# Mutating a minibinder against D-alanine--D-alanine ligase

The target was a bacterial D-alanine--D-alanine ligase.

Target sequence: MSKKRICLLFGGKSGEHEISLQSAKAVHEALDKNKYDITLIGIDKTGRWFLGEGATYLLQAEDYKTTQLNTAAMQAVVPAPEAGAASLVAKNNGQEVGTIDLVMPIMHGPFGEDGKLQGMLECLGVPYVFSGVLASALGMNKYKAKLVASKAGLKTAADIALTRGADFNLENIISELSLPVVVKPNELGSSVGMTIAKTKEELERGMEIAFKHDEQIILEQFIAGRELTVPVMGNNPAAPLPVIEIIPKVSAWFDYKAKYESGGSDEVCPAQIPDEIKQRAQADAVKIFQALGCADLARVDFIWSKEDNNLYFLEINTIPGLTSASLTPKAAQAAGMSFSEFLDKLIELAVARQKNKKTIRKL

Starting minibinder: MGLTREELLDLVRSGFYGSAYPNARERDAFFSSLEAVVRSPGYDVDAIIAQAEALRDAHEDEDFRDMADLFVLRLKGARDAS

Predicted starting complex, target first:
């Protein structure tokens, strides 16, 4: 019996390229090489695909600040369409260089987390980990994810979606949402292009900035409270992992650095919160996971409001960060799984889901 | 008069969520430069605004300029409300 051939697919065009490389490194180091044959496929910032060589990482340095794809040690490849099983073809001579049983896409943000990559993998007939096309697209679209969450019975902050060029009235926006107003690109992760506007002038400027990053933006009522995040793992059934609370260290407000880098926040898992709140957060996380049709793993973010004691759904991450400092591996460890065991379970979920998919009659 | 030194320190140190500029070292340098003006003997909010505007205007990256511009608006808003 041969080892299962797992492709780690990482990098990509988005602003989260460097985090993707760090996650892929951590996953590669943790995967049991006695169980899996690992193929490393890096995607550079222009979208070109490169095959990594064995234990050679695509990273030039160990430091996240200088992390970049090392294409000099790689072979340029393309995926082979219509093979039935995934194949890779060397770009320089057309030779088939590998076959893949399962892709684990460790690509965050646009392209990798929004359904585009998933659609390509579906066209290639390649099994893959995480959510499919529709759930990924819905999860990346903040406005639509909130519509689905609301239909599923979750609370969401009041919001207004605007398309570039649409008519609007700033006084009406402020009347409906009240300052502060959160302004952000609709389909962009992290804090890029986001503003917490405390004045009308900041709101107008924040909208201009957000529109540099997306054709549609979302304006939200600001919810003051404690940030909770809940990973959900499984496929019918899906089960929540322990709740994590994110406590900012260096400022009254989170930025990109505080959320993704060590030293920017305290990440308490299990969260030190009342059992009732913990159970509500976990139940709500499973609800939105299921309502969006997510698969295998996702991480759901909430604000626990100090004003009204409600949990407000913020967003869902269908390919959450998987570095050693990332939230989901911490929650798995609090549930008694090593990172290696967590990854084994994730692979098992994807394999089982793919087998069940093959038993469904298609018209 | 206006904002106290403590109020200005709180404003500068609170960070500024919504930075479109991902380079943490340059963000930290921007805010550290402003904090240095706040701590100077002759501080006032207009001096801090002027420093933020100078750093904004000297930088080539549009995302850095947007971050700095938003913080200038924050400072002006706080000044005008005091």
């Amino acid at each position: 019996m041969s080892k299962k051939r797992i492709c780690l697919l990482f990098g990509g065009k988005s602003g989260e390229h460097e985090i993707s490389l760090q996650s892929a490194k951590a996953v590669h180091e943790a995967l049991d090489k006695n169980k899996y044959d690992i193929t490393l496929i890096g995607i550079d910032k222009t979208g070109r695909w490169f095959l990594g060589e064995g234990a050679t990482y695509l990273l030039q340095a160990e430091d996240y600040k200088t992390t970049q794809l090392n294409t000099a040690a790689m072979q340029a490849v393309v995926p082979a369409p219509e093979a039935g099983a995934a194949s890779l073809v060397a770009k320089n001579n057309g030779q088939e260089v590998g076959t893949i049983d399962l892709v684990m896409p460790i690509m965050h943000g646009p392209f990798g987390e929004d359904g585009k990559l998933q659609g390509m993998l579906e066209c290639l007939g390649v099994p893959y980990v995480f959510s499919g096309v529709l759930a990924s697209a819905l999860g990346m679209n903040k406005y639509k994810a909130k519509l689905v969450a609301s239909k599923a019975g979750l609370k969401t902050a009041a919001d207004i979606a605007l398309t570039r060029g649409a008519d609007f009235n700033l006084e009406n926006i402020i009347s409906e949402l009240s300052l502060p107003v959160v302004v952000k690109p609709n389909e962009l992760g992290s804090s890029v292009g986001m503003t917490i506007a405390k004045t009308k002038e900041e709101l107008e400027r924040g909208m201009e900035i957000a529109f540099k990053h997306d054709e549609q933006i979302i304006l939200e009522q600001f919810i003051a409270g404690r940030e909770l995040t809940v990973p959900v793992m499984g496929n019918n059934p899906a089960a929540p992992l322990p709740v994590i609370e994110i406590i900012p260290k260096v400022s009254a407000w989170f930025d990109y650095k505080a959320k993704y880098e060590s030293g920017g926040s305290d990440e308490v898992c299990p969260a030190q919160i009342p059992d009732e709140i913990k159970q509500r957060a976990q139940a709500d996380a499973v609800k939105i996971f299921q309502a969006l049709g997510c698969a295998d793993l996702a991480r759901v973010d909430f604000i626990w409001s100090k004003e009204d004691n409600n949990l407000y759904f913020l967003e869902i991450n269908t390919i959450p960060g998987l570095t050693s400092a990332s939230l989901t591996p911490k929650a798995a460890q609090a549930a008694g799984m090593s990172f290696s065991e967590f990854l084994d379970k994730l692979i098992e979920l994807a394999v089982a889901r793919q087998k069940n998919k093959k038993t469904i009659r298609k018209l | 008069m206006g904002l106290t030194r403590e109020e200005l320190l709180d404003l500068v140190r609170s960070g500024f969520y919504g930075s479109a500029y991902p380079n943490a070292r340059e963000r930290d340098a921007f805010f550290s430069s402003l904090e240095a003006v706040v701590r100077s003997p002759g501080y006032d909010v207009d001096a801090i605004i002027a420093q933020a505007e100078a750093l904004r205007d000297a930088h080539e990256d549009e995302d850095f300029r947007d971050m700095a511009d938003l913080f200038v608006l924050r400072l002006k808003g706080a000044r005008d409300a005091s």

All structures and effects on binding described here are computed predictions, and none has been tested by experiment.

## S19I/D66E/R74F

With S19I/D66E/R74F, predicted affinity decreased sharply, and the starting design was kept. The variant could not be placed reliably on the target. In the original binder, loop residue Ser19 had grazed the target's Gly193 and Met194, while Asp66 in helix 4 formed salt bridges with the target's Arg205 and Lys212. Binder Arg74 paired with target Glu202 and hydrogen-bonded to the Ile196 backbone. Phenylalanine can do neither, but the three mutations could not be judged separately.

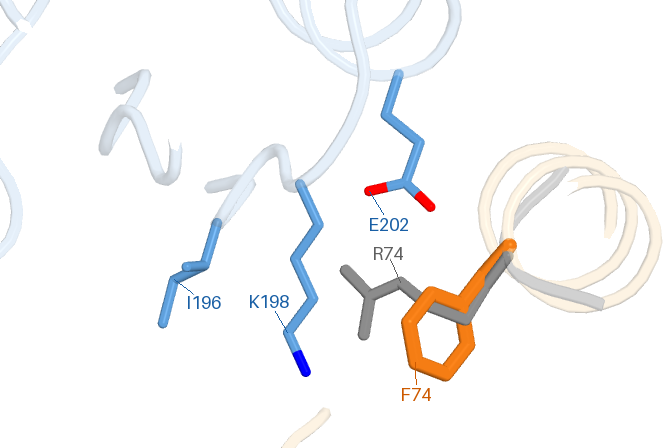
R74F laid onto the earlier pose near Ile196, Lys198 and Glu202, with the old side chain gray, the new one orange and target residues blue. Here and below, any dashes link polar atoms that lie close in one sampled model; a bond that most other predictions lack is treated as absent in the text.

## Y17M

Y17M left predicted affinity about the same and was not adopted. Tyr17, in the binder's loop, had rested against the target's Met194, Ile196 and Trp253 to Asp255. In a shifted pose, methionine only brushed Ile196. Losing so much contact at so little cost suggests that this packing contributed little.

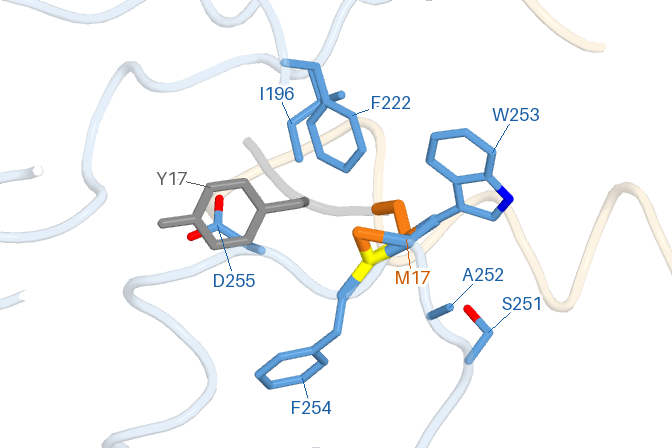
Y17M with target residues including Ile196, Trp253, Phe254 and Asp255.

## L70F

The modelled interface improved with L70F, which became the best design so far. Leu70, in binder helix 4, had lain against the target's Thr195, Arg205 and Ile209. Phenylalanine kept these partners and reached Glu202 as well. Charged side chains have nonpolar stems, and the larger ring probably covered this surface more fully. The pose also shifted, bringing binder Pro22 against target Val192.

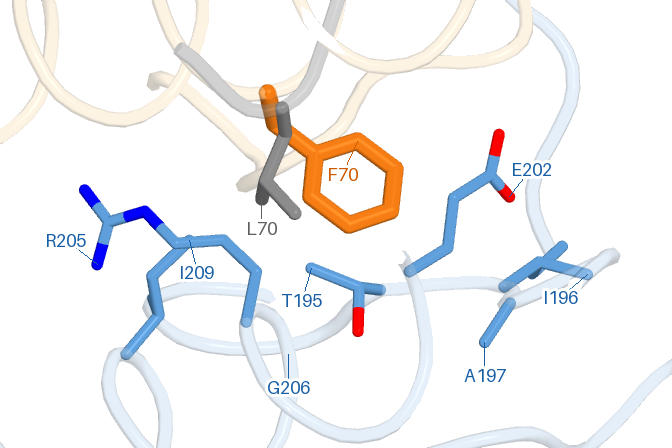
L70F with target residues including Thr195, Glu202, Arg205 and Ile209.

## Y17I

Predicted affinity decreased with Y17I, so the L70F design stood. Binder Tyr17 by now only skimmed the target's Thr195, Ile196 and Phe254, and isoleucine found no lasting partner. As the pose shifted, binder Ala20 lost its backbone hydrogen bond with target Met194, though it gained one to Ser191. Since methionine had been tolerated earlier, isoleucine's branching near the backbone may have disturbed the loop.

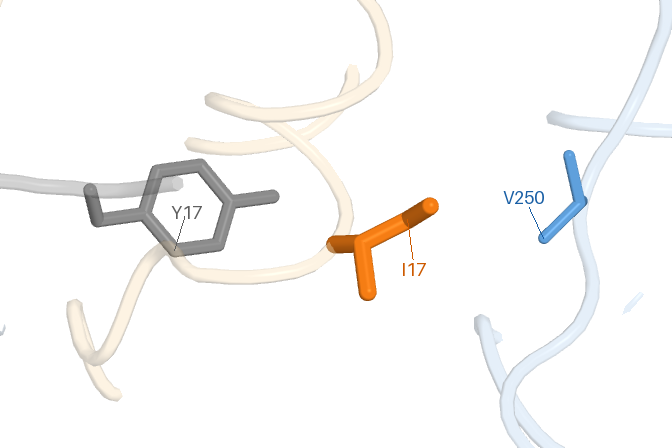
Y17I near target Val250, with the old binder laid onto the new pose.

## F16Y/A20G/Y21F

F16Y/A20G/Y21F increased predicted affinity and was carried forward as the best design so far. In binder helix 1, Tyr16 met the target's Val250, where Phe16 had had no regular partner. In the loop, Gly20 kept alanine's backbone hydrogen bond with target Met194 and added one with Gly193, while Phe21 lightly touched Val192, which Tyr21 had not.

The pose shifted too: binder Tyr17 hydrogen-bonded to target Glu227, binder Met67 settled against target Gly193 and Thr195, and Pro22 left Val192. Glycine's flexibility may have helped the backbones pair, but no mutation here was tested alone.

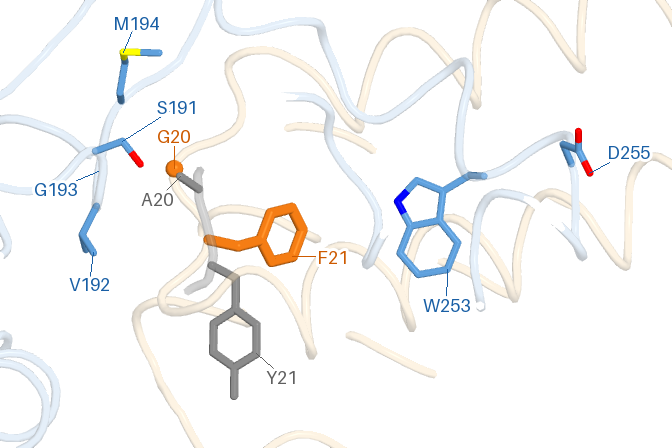
A20G and Y21F with target residues including Ser191, Val192, Gly193 and Met194.

## L73K

L73K caused a large decrease in predicted affinity and was discarded. Leu73, in binder helix 4, had leaned on the target's Glu201, Glu202 and Arg205; with lysine, no dependable binding arrangement emerged. Nearby glutamates might seem to invite a positive charge, but Arg205 could repel it, and leucine probably suited their nonpolar stems better.

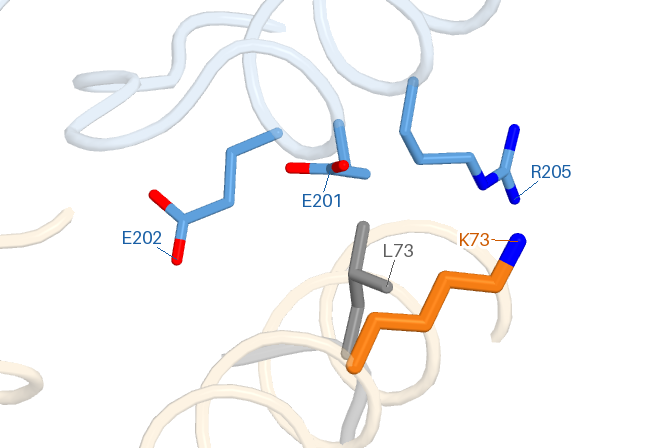
L73K laid onto the earlier pose beside target Glu201, Glu202 and Arg205.

## S19E/D63S/M67E

The modelled interface deteriorated severely with S19E/D63S/M67E, and the variant was dropped. Binder Glu19 gained a backbone hydrogen bond to target Ser191 and closer contact with Met194, but sat near the like charge of Glu227. In binder helix 4, Ser63 only grazed the target's Val192, against which Asp63 had rested. Glu67 gave up methionine's packing against target Gly193, Thr195 and Ile209.

In the shifted pose, the binder's Tyr17 and Gly20 lost their hydrogen bonds to Glu227 and Gly193, respectively. Repulsion and lost nonpolar contact may both have contributed, and a new salt bridge from binder Glu62 to target Lys212 did not compensate.

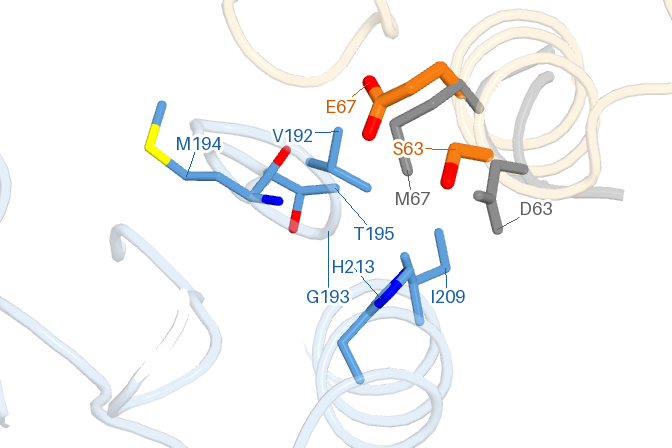
M67E and D63S with target residues including Val192, Gly193, Thr195 and Ile209.

## G18E/M67F/F70M

Predicted affinity decreased for G18E/M67F/F70M, which was set aside. Binder Glu18 lay against target Ile196 and formed a salt bridge with Lys198, a gain over glycine's light contacts. However, binder Phe67 kept none of methionine's packing, and Met70 lacked phenylalanine's contact with target Gly206. The pose shifted, and the same Tyr17 and Gly20 hydrogen bonds disappeared. A poorer fit of helix 4 is one possible explanation, though the mutations were not separated.

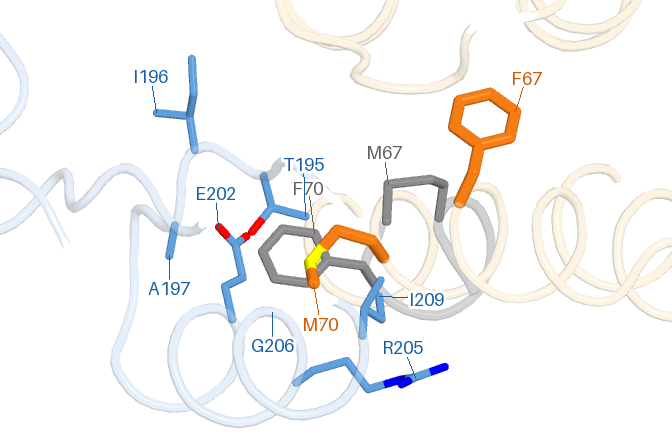
F70M and M67F with target residues including Thr195, Glu202, Arg205, Gly206 and Ile209.

## R13I

With R13I, the modelled interface deteriorated greatly, and the best design so far was unchanged. Arg13, in binder helix 1, had reached the target's Phe254. Isoleucine made no sustained contact, and the binder took a different pose. Arginine's length may have mattered, but that lost contact hardly explains so large an effect.

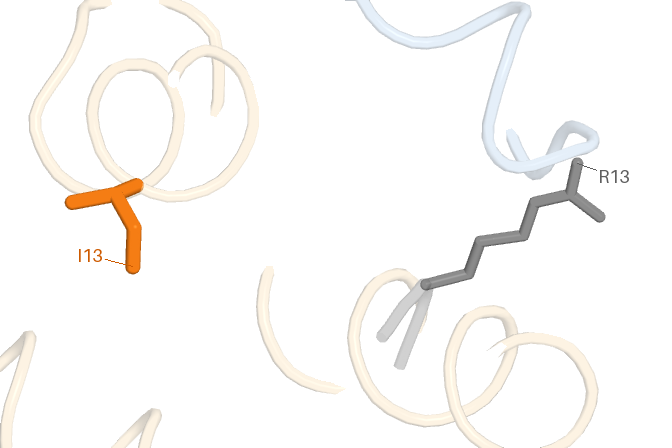
R13I with the old binder laid onto the new pose and no target residue close enough to be drawn.

## F70D

F70D decreased predicted affinity and was not kept. Binder Phe70 had covered the target's Thr195, Glu202, Arg205, Gly206 and Ile209. In a different pose, aspartate still touched Ile209 but formed a salt bridge with target Lys212 and a hydrogen bond with His213. These polar bonds apparently could not replace broad nonpolar coverage.

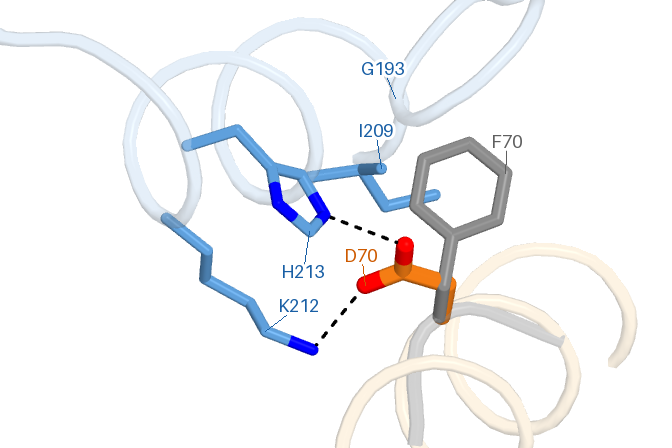
F70D near target Gly193, Ile209, Lys212 and His213, with the old binder laid onto the new pose.

## R74A

Predicted affinity decreased steeply with R74A, which was rejected. No trustworthy placement of the binder remained. Alanine removed the salt bridge to target Glu202, the hydrogen bond to the Ile196 backbone and the packing against Lys198. Binder Arg74 therefore appeared to be an anchor despite Lys198's like charge, and its loss alone might account for the S19I/D66E/R74F result.

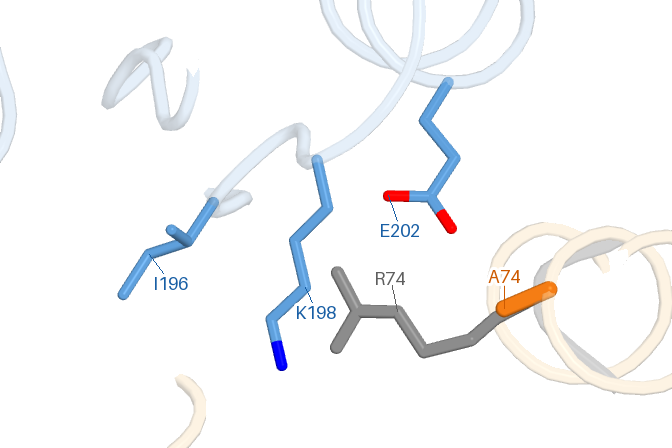
R74A laid onto the earlier pose near target Ile196, Lys198 and Glu202.

## G18Y

The modelled interface was essentially no better or worse with G18Y, and glycine stayed. Binder Gly18 had skimmed the target's Met194 to Ile196, whereas tyrosine found no consistent partner. The pose shifted: binder Tyr17 traded target Ile196 and Glu227 for a hydrogen bond to the Val250 backbone, Tyr16 left Val250, and binder Ser19 hydrogen-bonded to target Ser191. The gains and losses seemingly cancelled.

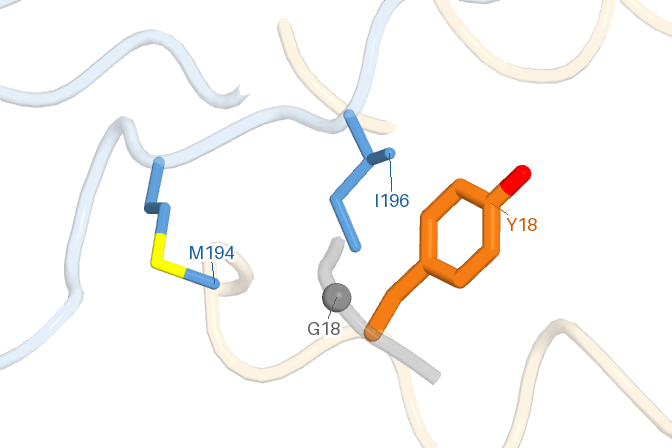
G18Y beside target Met194 and Ile196.

## R13K/Y17E/D63Y

R13K/Y17E/D63Y brought a large decrease in predicted affinity and went no further. The binding arrangement became too uncertain to read. Previously, the binder's Arg13 had touched target Phe254, its Asp63 had touched Val192, and its Tyr17 had contacted Ile196, Phe222 and Glu227. Glutamate at position 17 might have repelled Glu227, but either of the other mutations could also have been responsible.

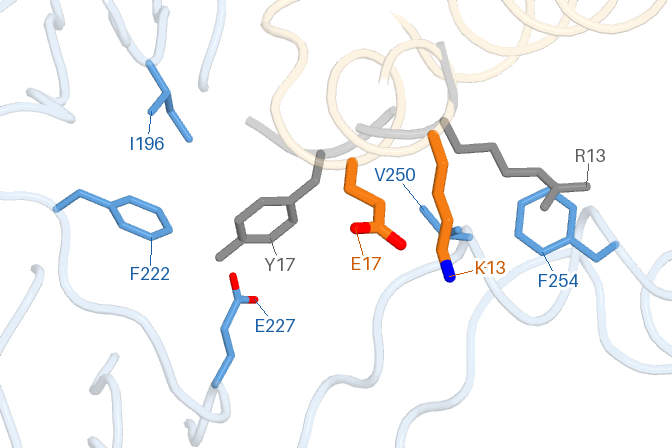
Y17E and R13K laid onto the earlier pose, with target residues including Ile196, Phe222, Glu227 and Phe254.

## L73P

The modelled interface deteriorated with L73P, so leucine was retained. Binder Pro73 lost hold of the target's Glu201, Glu202 and Arg205, and neighbouring Arg74 no longer lay against Glu202, although binder Asp63 gained a hydrogen bond to target His213. Proline lacks a backbone NH and may have distorted helix 4. As with lysine, the loss of leucine's packing probably mattered too.

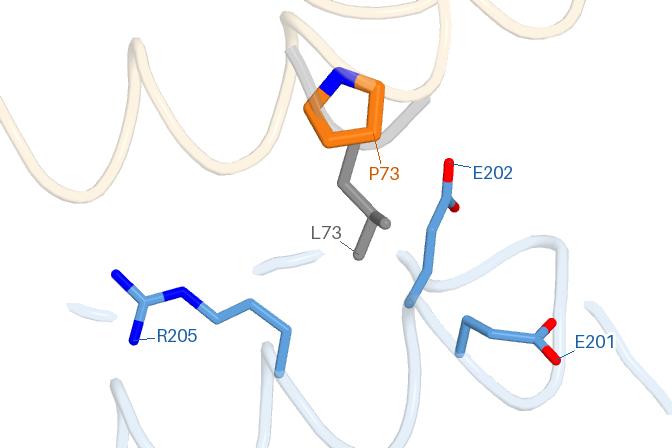
L73P beside target Glu201, Glu202 and Arg205.

## S19L

Predicted affinity increased with S19L, making this variant the best design so far. Binder Ser19 had only brushed the target's Ser191 and Met194, while leucine nestled against Thr195. Binder Gly18 gained a backbone hydrogen bond with target Ile196, although Tyr17 lost contact with that residue. The nonpolar side chain may have seated the loop better along the target's strand. Isoleucine and glutamate had been tried here only alongside other mutations, so they offered no clean comparison.

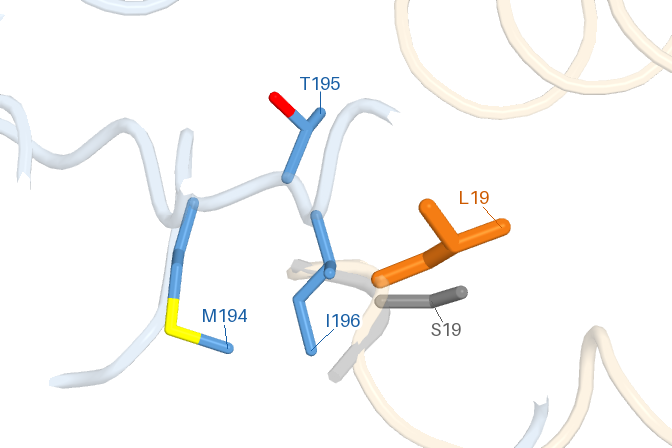
S19L beside target Met194, Thr195 and Ile196.

## The final design

The best design overall carried F16Y/S19L/A20G/Y21F/L70F. Its interface was modelled with confidence, and its predicted affinity was far higher than at the start.

Final minibinder: MGLTREELLDLVRSGYYGLGFPNARERDAFFSSLEAVVRSPGYDVDAIIAQAEALRDAHEDEDFRDMADFFVLRLKGARDAS

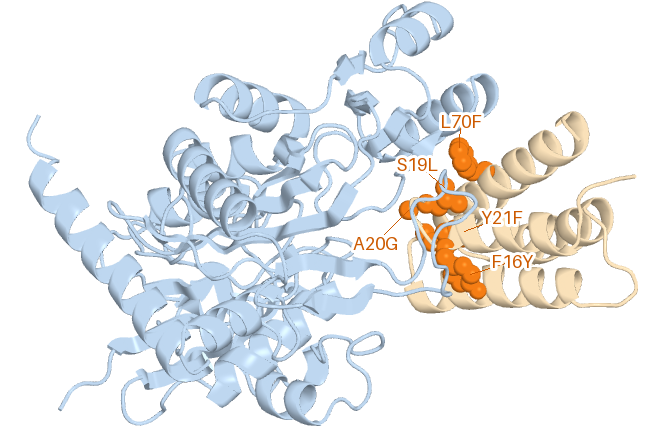
The whole final complex, with the target pale blue, the binder pale orange and side chains that differ from the start as orange spheres.

## What this target wants from a binder

The predictions favored a binder helix with a nonpolar face against the target's Thr195 and its helical surface from Glu202 to Ile209. Binder position 70 did best with a large aromatic ring and position 73 with leucine; Met67 also fitted, though it was never changed alone. At the edge, position 74 called for arginine to engage target Glu202 and the Ile196 backbone. Binder Asp66 and Asp69 paired with target Arg205, and Asp66 also with Lys212, but their contributions were not isolated.

The predictions also favored a binder loop whose backbone, at Gly18 and Gly20, bonded to the target's Gly193, Met194 and Ile196, with Leu19 against Thr195. Nearby, binder Tyr16 and Tyr17 ended up against target Val250, and Arg13 against Tyr260.

The changes to avoid in the binder were charge at 70 or 73, proline at 73, isoleucine at 13 or 17, and loss of Arg74. Variants that gained a salt bridge while giving up nonpolar packing consistently had lower predicted affinity.